Fitting a nanobody to a bacterial BolA family protein

A protein surface that mixes charged, polar and nonpolar groups poses a chemical problem. A binder gains by shielding the nonpolar parts from water, but must offer new partners to any polar groups it buries. Here that surface belongs to a bacterial BolA family transcriptional regulator, and the binder is a 122-residue nanobody. All structures and binding effects below come from computation, not from experiment.

Target sequence: METKLREAFQPTRLVIENVSGRHAGHASSPGTGESHFNALVVSEHFQGKSRVLRHRMVYEVLAEEIAGPIHALSLTLLAPGED

Starting nanobody: EVQLQASGGGFVQPGGSLRLSCAASGSTFNVYLIGWFRQAPGKEREFVSAIILSSSGRSYYADSVKGRFTISRDNSKNTVYLQMNSLRAEDTATYYCAPKIVRGNSLEYHYWGQGTQVTVSS

Folding the sequences together gives this model.
């Protein structure tokens, strides 16, 4: 995940947080520690782009992770100066 | 709100085939993909396969089922199929389908319906 985001977006800030522990024990959770993620990506590639387009750009880059191992992904996608 | 119903399970001998159906009711507007999962008694639920509902229609498979299972969809019927070939005893499980939904900034699996039982035994 991190390597793909760095290669695609050259972010000025990248924070990936594994929050799977908050969902352990729920019936909908896969029960492993690598299924729920929050990601903050600050990148000039998002400059002038709508929120919808920014999300689409990231979904394309992470398509395999989103389809398979990641149960939930929450994104905060910003241009520099927006944070 | 989208709801998914899995069906098509049954009893089959090793080496046999089954085709599971995942029928969607309600709007699929915010559904990014549909995934199949399975759970055997005493085991954790595991990912089996997924298909993206865009025009690209990309499909993904767990390593344990690659080459044996094929996921497909019928857009006219809002139905996703899982064709399971060369079945083994290890494939015995309850199979579930679930939508991965876009909600604001999040993309996550929601709303697990009833599963369908697949039993592979001689």
């Amino acid at each position: 995940m991190e390597t793909k985001l760095r290669e695609a977006f050259q972010p000025t800030r990248l924070v990936i947080e594994n929050v799977s522990g908050r969902h352990a024990g729920h019936a909908s959770s896969p029960g492993t520690g690598e299924s729920h993620f929050n990601a903050l990506v600050v990148s000039e590639h998002f400059q002038g782009k709508s929120r919808v387009l920014r999300h689409r750009m990231v979904y394309e880059v992470l398509a395999e992770e989103i389809a398979g191992p990641i149960h939930a992904l929450s994104l905060t996608l910003l241009a520099p100066g927006e944070d | 709100e989208v709801q998914l119903q899995a069906s098509g399970g049954g009893f089959v001998q090793p080496g046999g085939s089954l085709r599971l159906s995942c029928a969607a009711s309600g709007s699929t507007f915010n559904v990014y993909l549909i995934g199949w999962f399975r759970q055997a008694p005493g085991k954790e639920r595991e990912f089996v396969s997924a298909i993206i509902l865009s025009s690209s229609g990309r499909s993904y498979y767990a390593d344990s089922v690659k080459g044996r299972f094929t996921i497909s969809r019928d857009n006219s019927k809002n139905t996703v199929y899982l064709q399971m070939n060369s079945l083994r005893a290890e494939d015995t499980a309850t199979y579930y389908c679930a939508p991965k939904i876009v909600r604001g900034n999040s993309l996550e699996y929601h709303y697990w319906g009833q599963g369908t039982q697949v039993t592979v035994s001689s």

Numbering runs sequentially along each chain rather than by an antibody scheme. Substitutions are always in the nanobody, whose binding loops are CDR1, CDR2 and CDR3. Each variant is built on, and compared with, the reference, meaning the best design so far. The first reference is the starting nanobody, which cannot be placed reliably on the target.

What does Gly57Ser + Glu108Tyr do to the starting design?

Result: Predicted binding is improved, and this variant becomes the reference. The nanobody now has a defined position, with Tyr108 in CDR3 resting against target Ala72, while Ser57 in CDR2 makes no lasting contact. An aromatic ring plausibly suits alanine's methyl group better than a carboxylate does, though the two substitutions are not tested separately.

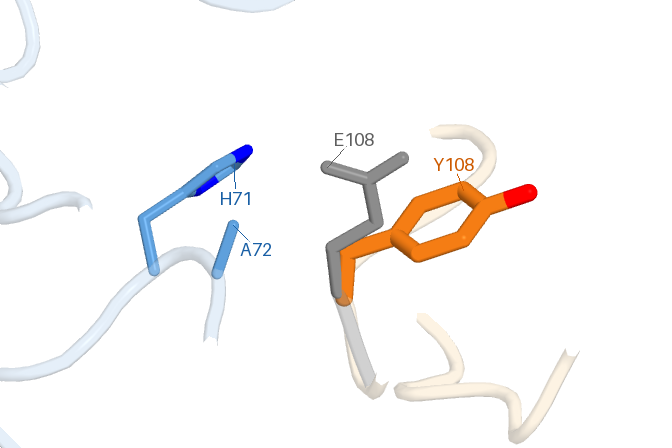
Glu108Tyr near target His71 and Ala72, with the old side chain gray, the new one orange and target residues blue. In every panel, a dashed line is a polar contact in that particular model; the discussion ignores those that don't recur across predictions.

How does Arg58Tyr + Leu107Phe fare?

Result: It ranks far worse, and its position on the target is uncertain. In the reference, Arg58 in CDR2 forms a salt bridge with target Glu60. Leu107 in CDR3 nestles against target Tyr59 and Ile66 while hydrogen bonding, backbone to backbone, with target Leu73. Tyrosine cannot supply the charge, and phenylalanine may fit that spot poorly.

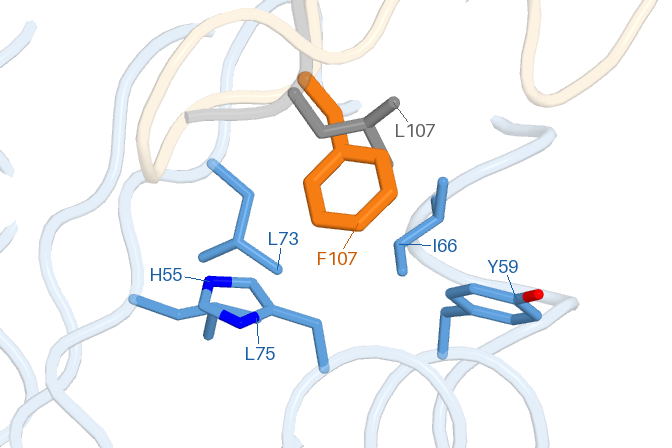
Leu107Phe with target His55, Tyr59, Ile66, Leu73 and Leu75.

What is the effect of Tyr32Trp + Gly104Leu?

Result: The pair is predicted to weaken binding, and no dependable arrangement emerges. Tyr32 in CDR1 lies against target Tyr59 and Ile66 in the reference, and Gly104 in CDR3 just grazes target His55. Both replacements add bulk, and losing glycine also restricts how the loop can bend.

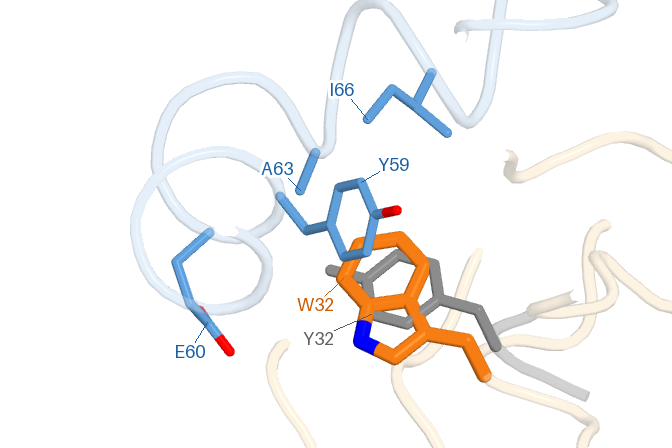
Tyr32Trp with target Tyr59, Glu60, Ala63 and Ile66.

Where does Asn105Ala + Leu107Gln rank?

Result: It ranks far worse, with no reliable placement. The reference's Asn105 hydrogen bonds to target Arg51 and pairs its backbone with target Leu75. Alanine removes the side-chain amide, while glutamine brings a polar group to the nonpolar patch at target Tyr59 and Ile66. Either could be costly.

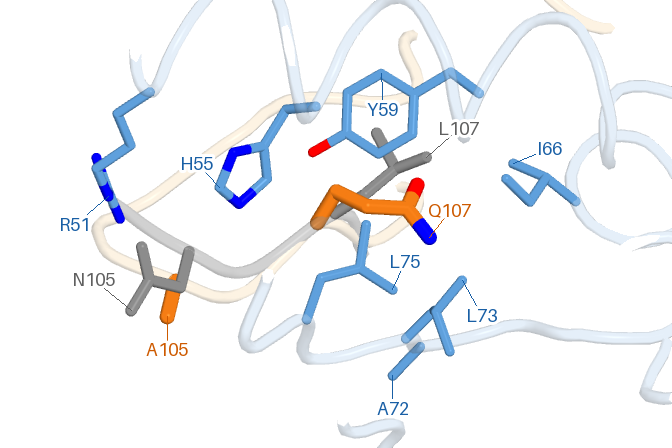
Asn105Ala + Leu107Gln with target Arg51, His55, Tyr59, Ile66, Leu73 and Leu75.

What follows from Leu107Tyr + Tyr109Asn?

Result: Predicted binding is reduced, and the complex is poorly defined. In the reference, Tyr109 in CDR3 lies against target His71, pairs backbones with it, and hydrogen bonds to the backbone of target Ala67. Asparagine lacks tyrosine's ring and reach, and a ring at 107 may crowd the space leucine occupies.

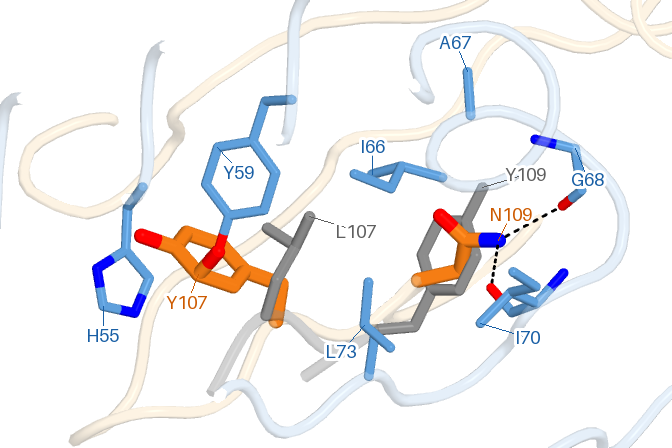
Leu107Tyr + Tyr109Asn with target Tyr59, Ile66, Ala67, Gly68 and Leu73.

How does Ala50Val + Leu107Val compare?

Result: This variant ranks worse and cannot be positioned with confidence. Ala50 in CDR2 touches target Ala67 in the reference, so valine may be too large there. At 107, valine remains nonpolar but may be too short to cover target Tyr59 and Ile66.

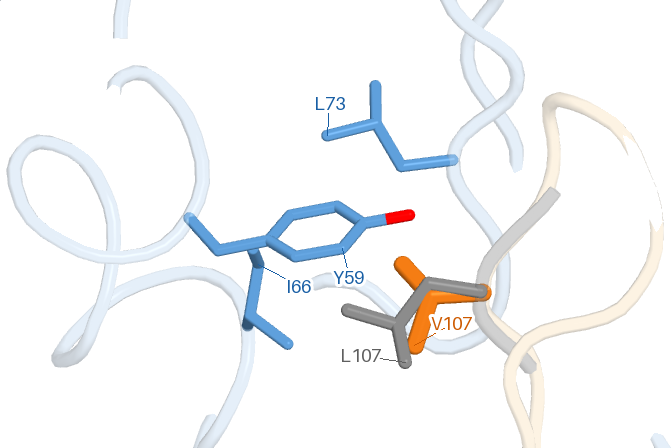
Leu107Val with target Tyr59, Ile66 and Leu73.

What happens with Ile52Val + Tyr108Asp?

Result: Binding is predicted to weaken, and the placement becomes uncertain. Ile52 in CDR2 only brushes target Ala63, so shortening it removes little direct contact. Replacing the ring beside target Ala72 with a small carboxylate seems the likelier cause, although this pair cannot establish that.

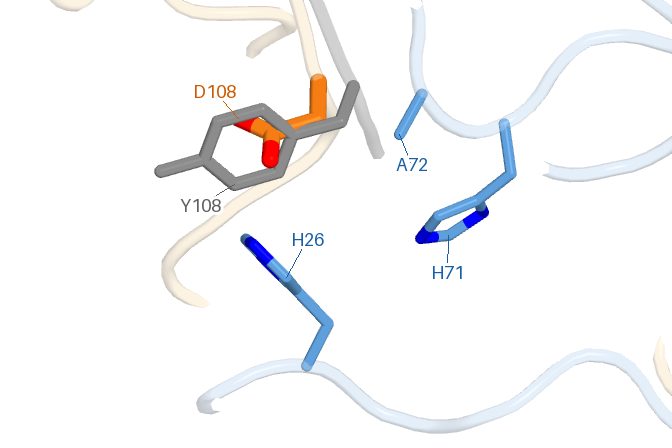
Tyr108Asp with target His26, His71 and Ala72.

What does Ile52Arg + Leu107Ile do?

Result: Predicted binding is greatly improved, making this the new reference. Arg52 trades the faint contact with target Ala63 for a salt bridge to target Glu60. Ile107 keeps leucine's contacts with target Tyr59, Ile66 and Leu73. Elsewhere in the nanobody, Lys100 now meets target Ile66 and hydrogen bonds to the backbone of target His71, and Tyr109 settles against target Ala67. The new charge pair is an appealing explanation, but isoleucine's different branching may also help seat CDR3.

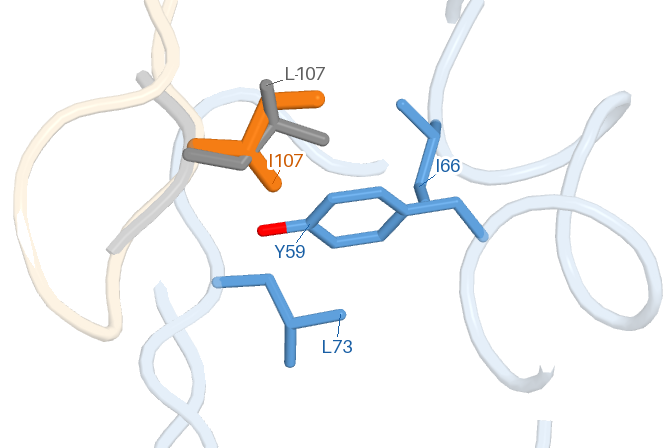
Leu107Ile with target Tyr59, Ile66 and Leu73.

How does Ile107Leu + Tyr108Glu fare?

Result: It ranks far worse. Both positions regain their starting residues and keep the same target partners, but Lys100 loses its hydrogen bond to the backbone of target His71. Since Arg52 is still present, the drop shows that Ile107, Tyr108 or both matter to the prediction.

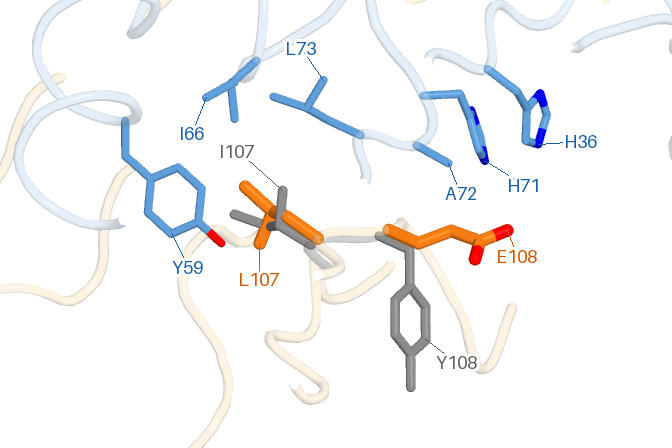
Ile107Leu + Tyr108Glu with target Tyr59, Ile66, His71, Ala72 and Leu73.

What is predicted for Ile107Thr + Tyr108Trp?

Result: Predicted binding is sharply reduced, and no trustworthy arrangement remains. Threonine branches like isoleucine but is shorter and carries a hydroxyl, probably a poor match for target Tyr59 and Ile66. The larger ring beside target Ala72 may add to the cost.

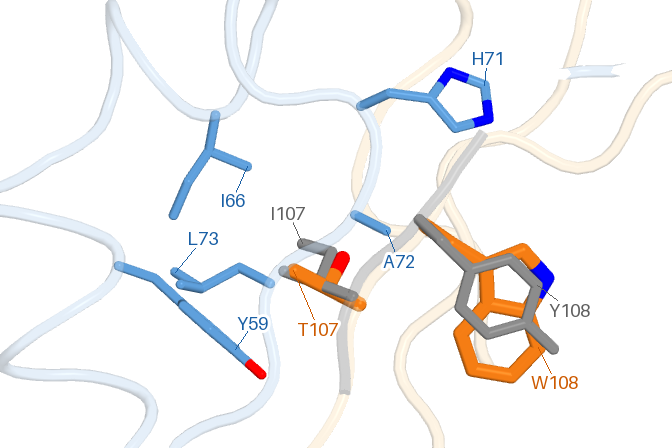
Ile107Thr + Tyr108Trp with target Tyr59, Ile66, His71, Ala72 and Leu73.

Where does Ser106Tyr + Ile107Val stand?

Result: The variant ranks far worse, and its placement is unresolved. In the reference, Ser106 in CDR3 sits against target Ser74 and hydrogen bonds to it. Tyrosine carries its hydroxyl much farther from the backbone, while valine takes a carbon away from the nonpolar contact at 107.

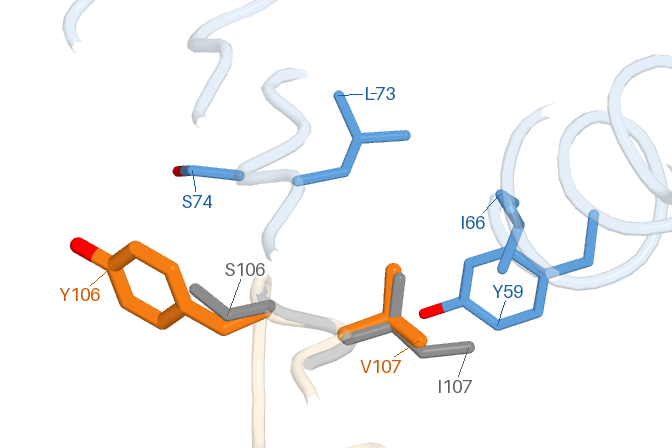
Ser106Tyr + Ile107Val with target Tyr59, Ile66, Leu73 and Ser74.

What is the effect of Leu33Ile + Asn105Val?

Result: These substitutions are predicted to weaken binding greatly, and the nanobody loses its defined position. In the reference, Leu33 in CDR1 contacts target Ala67, and Asn105 pairs its backbone with target Leu75. Both replacements branch next to the backbone, which could disturb the loops, and valine offers no polar side-chain partner for nearby target Arg51.

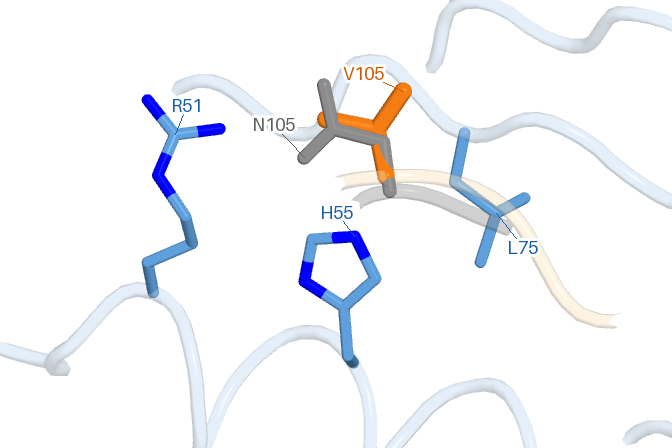
Asn105Val with target Arg51, His55 and Leu75.

How does Ala50Ile + Tyr109Leu compare?

Result: It ranks far worse, leaving the complex ill defined. Ala50 makes only glancing contact with target Ala67 in this reference, yet there may be no room for isoleucine. Leucine at 109 lacks both the ring that covers target Ala67 and His71 and a hydroxyl to reach the Ala67 backbone.

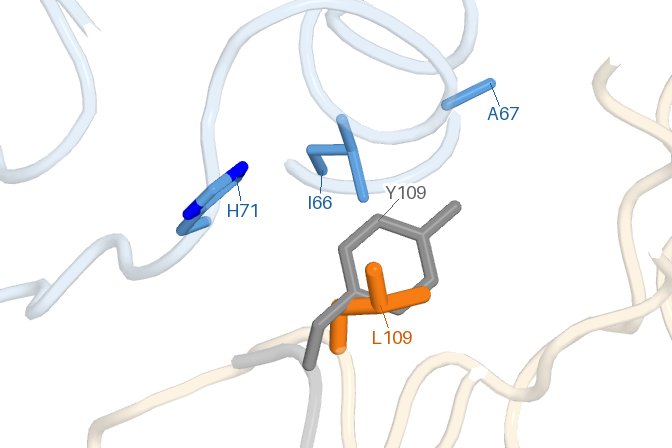
Tyr109Leu with target Ile66, Ala67 and His71.

What happens with Ser106Tyr + Ile107Met?

Result: Predicted binding is greatly reduced. Met107 keeps isoleucine's partners, Tyr106 spreads over target Ala72, Leu73 and Ser74, and Asn105 gains a hydrogen bond to target His55. However, the hydrogen bond from position 106 to target Ser74 is gone. That loss or methionine's flexibility may outweigh the wider contact. The complex stays defined here, unlike with Ser106Tyr + Ile107Val, suggesting that side-chain length matters at 107.

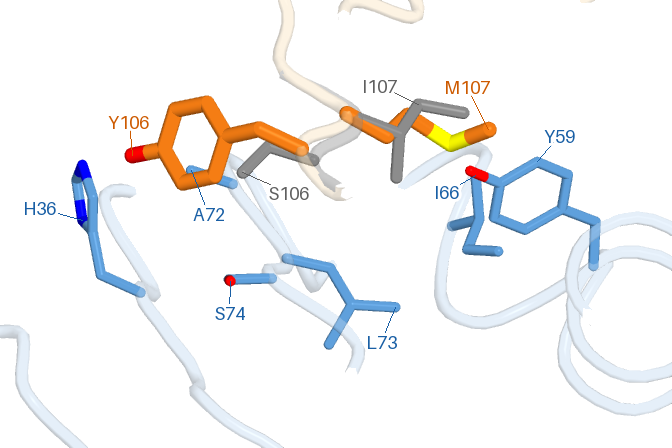
Ser106Tyr + Ile107Met with target Tyr59, Ile66, Ala72, Leu73 and Ser74.

What does Tyr32Phe + Ser54Asp do?

Result: The pair is predicted to strengthen binding and is carried forward as the reference. Tyr32 touches only target Ile66 in the outgoing reference, whereas Phe32 reaches target Tyr59 as well. Dropping the hydroxyl may let the ring sit more snugly on this patch. Position 54 in CDR2 has no persistent target contact as serine or aspartate, though an indirect contribution remains possible.

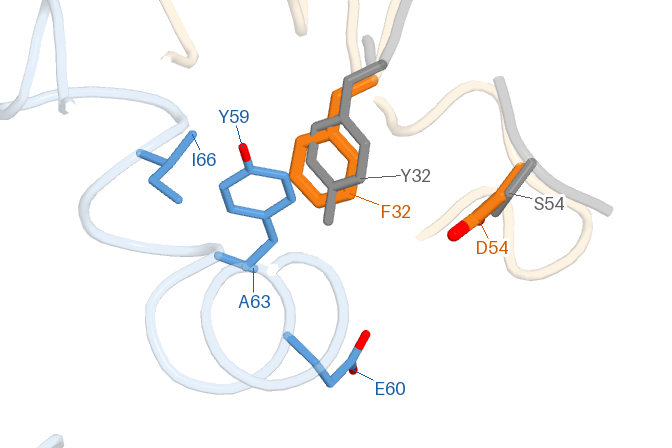
Tyr32Phe + Ser54Asp with target Tyr59, Glu60, Ala63 and Ile66.

How does Tyr108Trp + Tyr111Phe fare?

Result: It ranks worse. Trp108 still meets target Ala72, and position 111 in CDR3 makes no steady contact with either ring. The nanobody's framework residue Trp112, however, loses its contact with target His71, hinting at a shift in the end of the loop.

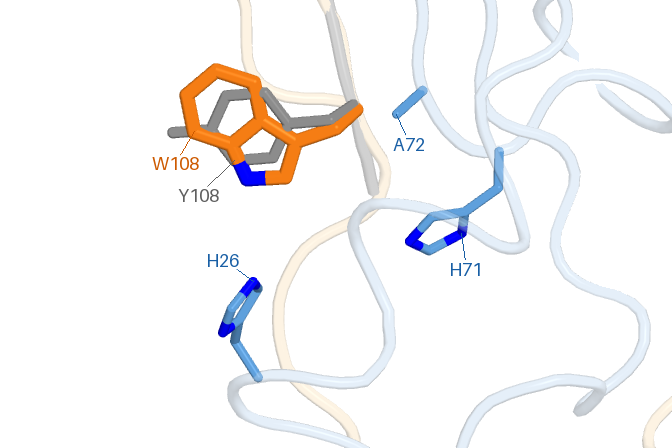
Tyr108Trp with target His26, His71 and Ala72.

What follows from Tyr108Arg + Tyr109Ser?

Result: Binding is predicted to weaken substantially. Arg108 stays against target Ala72, and Ser109 keeps its contact and backbone pairing with target His71, but no longer reaches target Ala67. Lys100 also loses its hydrogen bond to target His71, and Trp112 its contact there. The Tyr109 side chain may therefore help organize its neighbors.

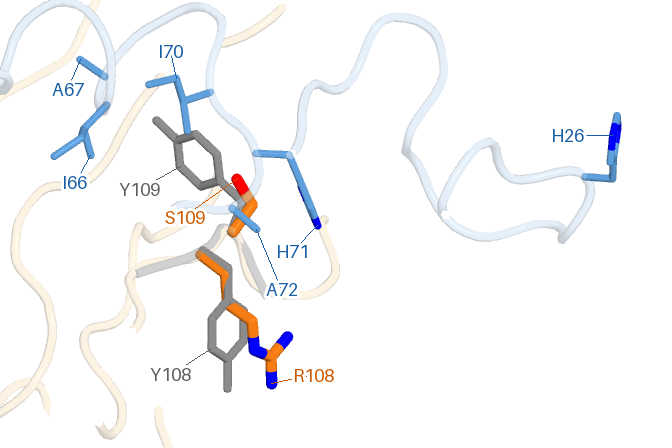
Tyr108Arg + Tyr109Ser with target Ile66, Ala67, Ile70, His71 and Ala72.

Where does Tyr108Phe + Tyr109Glu rank?

Result: This variant ranks worse. Phe108 preserves the contact with target Ala72, and Glu109 still pairs with target His71. The links from 109 to target Ala67 vanish again, as do those from Lys100 and Trp112 to target His71. Seeing the same losses with a ring kept at 108 points toward Tyr109 as the residue that supports them.

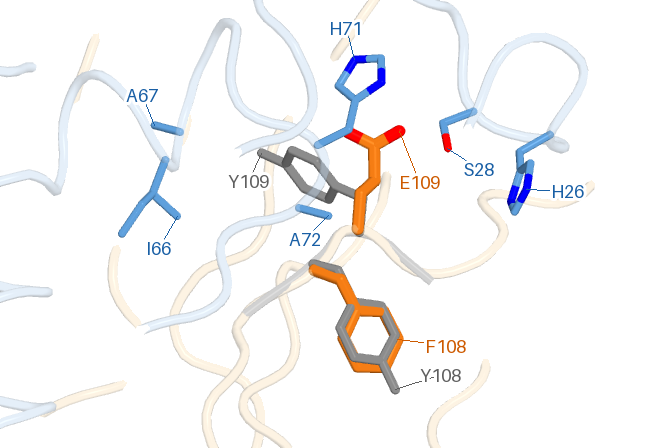
Tyr108Phe + Tyr109Glu with target Ile66, Ala67, His71 and Ala72.

What is predicted for Arg52Phe + Ser106Ile?

Result: Predicted binding is strongly reduced. Phe52 leans on target Ala63 in place of the salt bridge with target Glu60, and Ile106 touches target Ser74 without serine's hydrogen bond. Ala50 gains contact with target Ala67, but the added nonpolar contact apparently cannot repay the lost polar pairings.

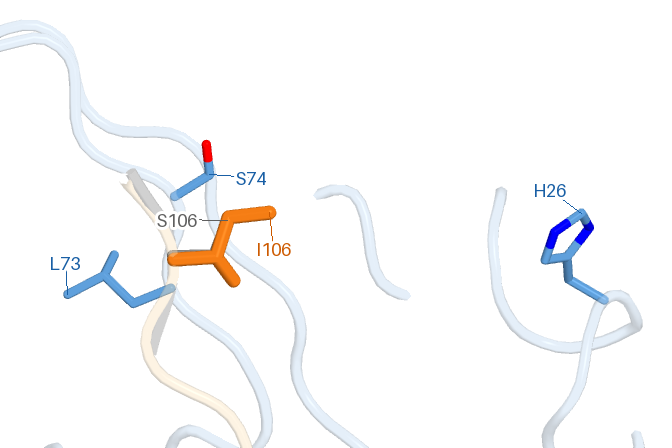
Ser106Ile with target His26, Leu73 and Ser74.

The best design overall is the reference formed by Tyr32Phe + Ser54Asp. It carries Tyr32Phe + Ile52Arg + Ser54Asp + Gly57Ser + Leu107Ile + Glu108Tyr and ranks far better than the start, although its predicted interface is only moderately certain.

Final nanobody: EVQLQASGGGFVQPGGSLRLSCAASGSTFNVFLIGWFRQAPGKEREFVSAIRLDSSSRSYYADSVKGRFTISRDNSKNTVYLQMNSLRAEDTATYYCAPKIVRGNSIYYHYWGQGTQVTVSS

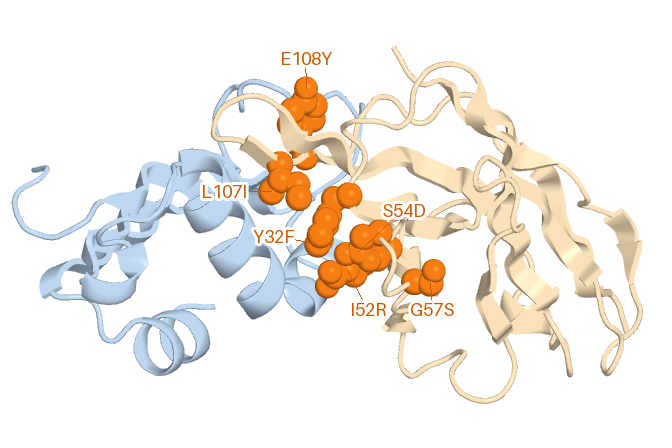
The whole final complex, with the target pale blue, the nanobody pale orange and side chains that differ from the start as orange spheres.

What does this target want from a binder? The predictions favor a CDR3 that runs along the target's strand, with nanobody positions 105, 107 and 109 pairing backbones with target Leu75, Leu73 and His71. They favor small polar side chains at 105 and 106, with asparagine facing target Arg51 and serine facing target Ser74. A medium-sized aliphatic residue at 107, isoleucine in the best design, covers target Tyr59 and Ile66 together with Phe32 and with help from Val102 on Tyr59. Tyrosine is favored at 108, over target Ala72, and at 109, where it spans target Ala67 and His71.

Around this core, the predictions favor positive charge at 52 for target Glu60, and Lys100 bonding to the backbone of the target's Ile66 to His71 stretch. Leu33 and the framework residues Phe47 and Tyr60 surround target Ala67, while Trp112 rests on target His71.

The predictions disfavor aromatic, polar or shorter side chains at 107, added bulk at 50 or 106, charge at 108, and removal of Tyr109 or Arg52. Because every variant changes two positions, these preferences are inferences from pairs. Taken together, they favor close-fitting nonpolar contact with its neighboring hydrogen bonds and salt bridge intact, over simply adding larger side chains.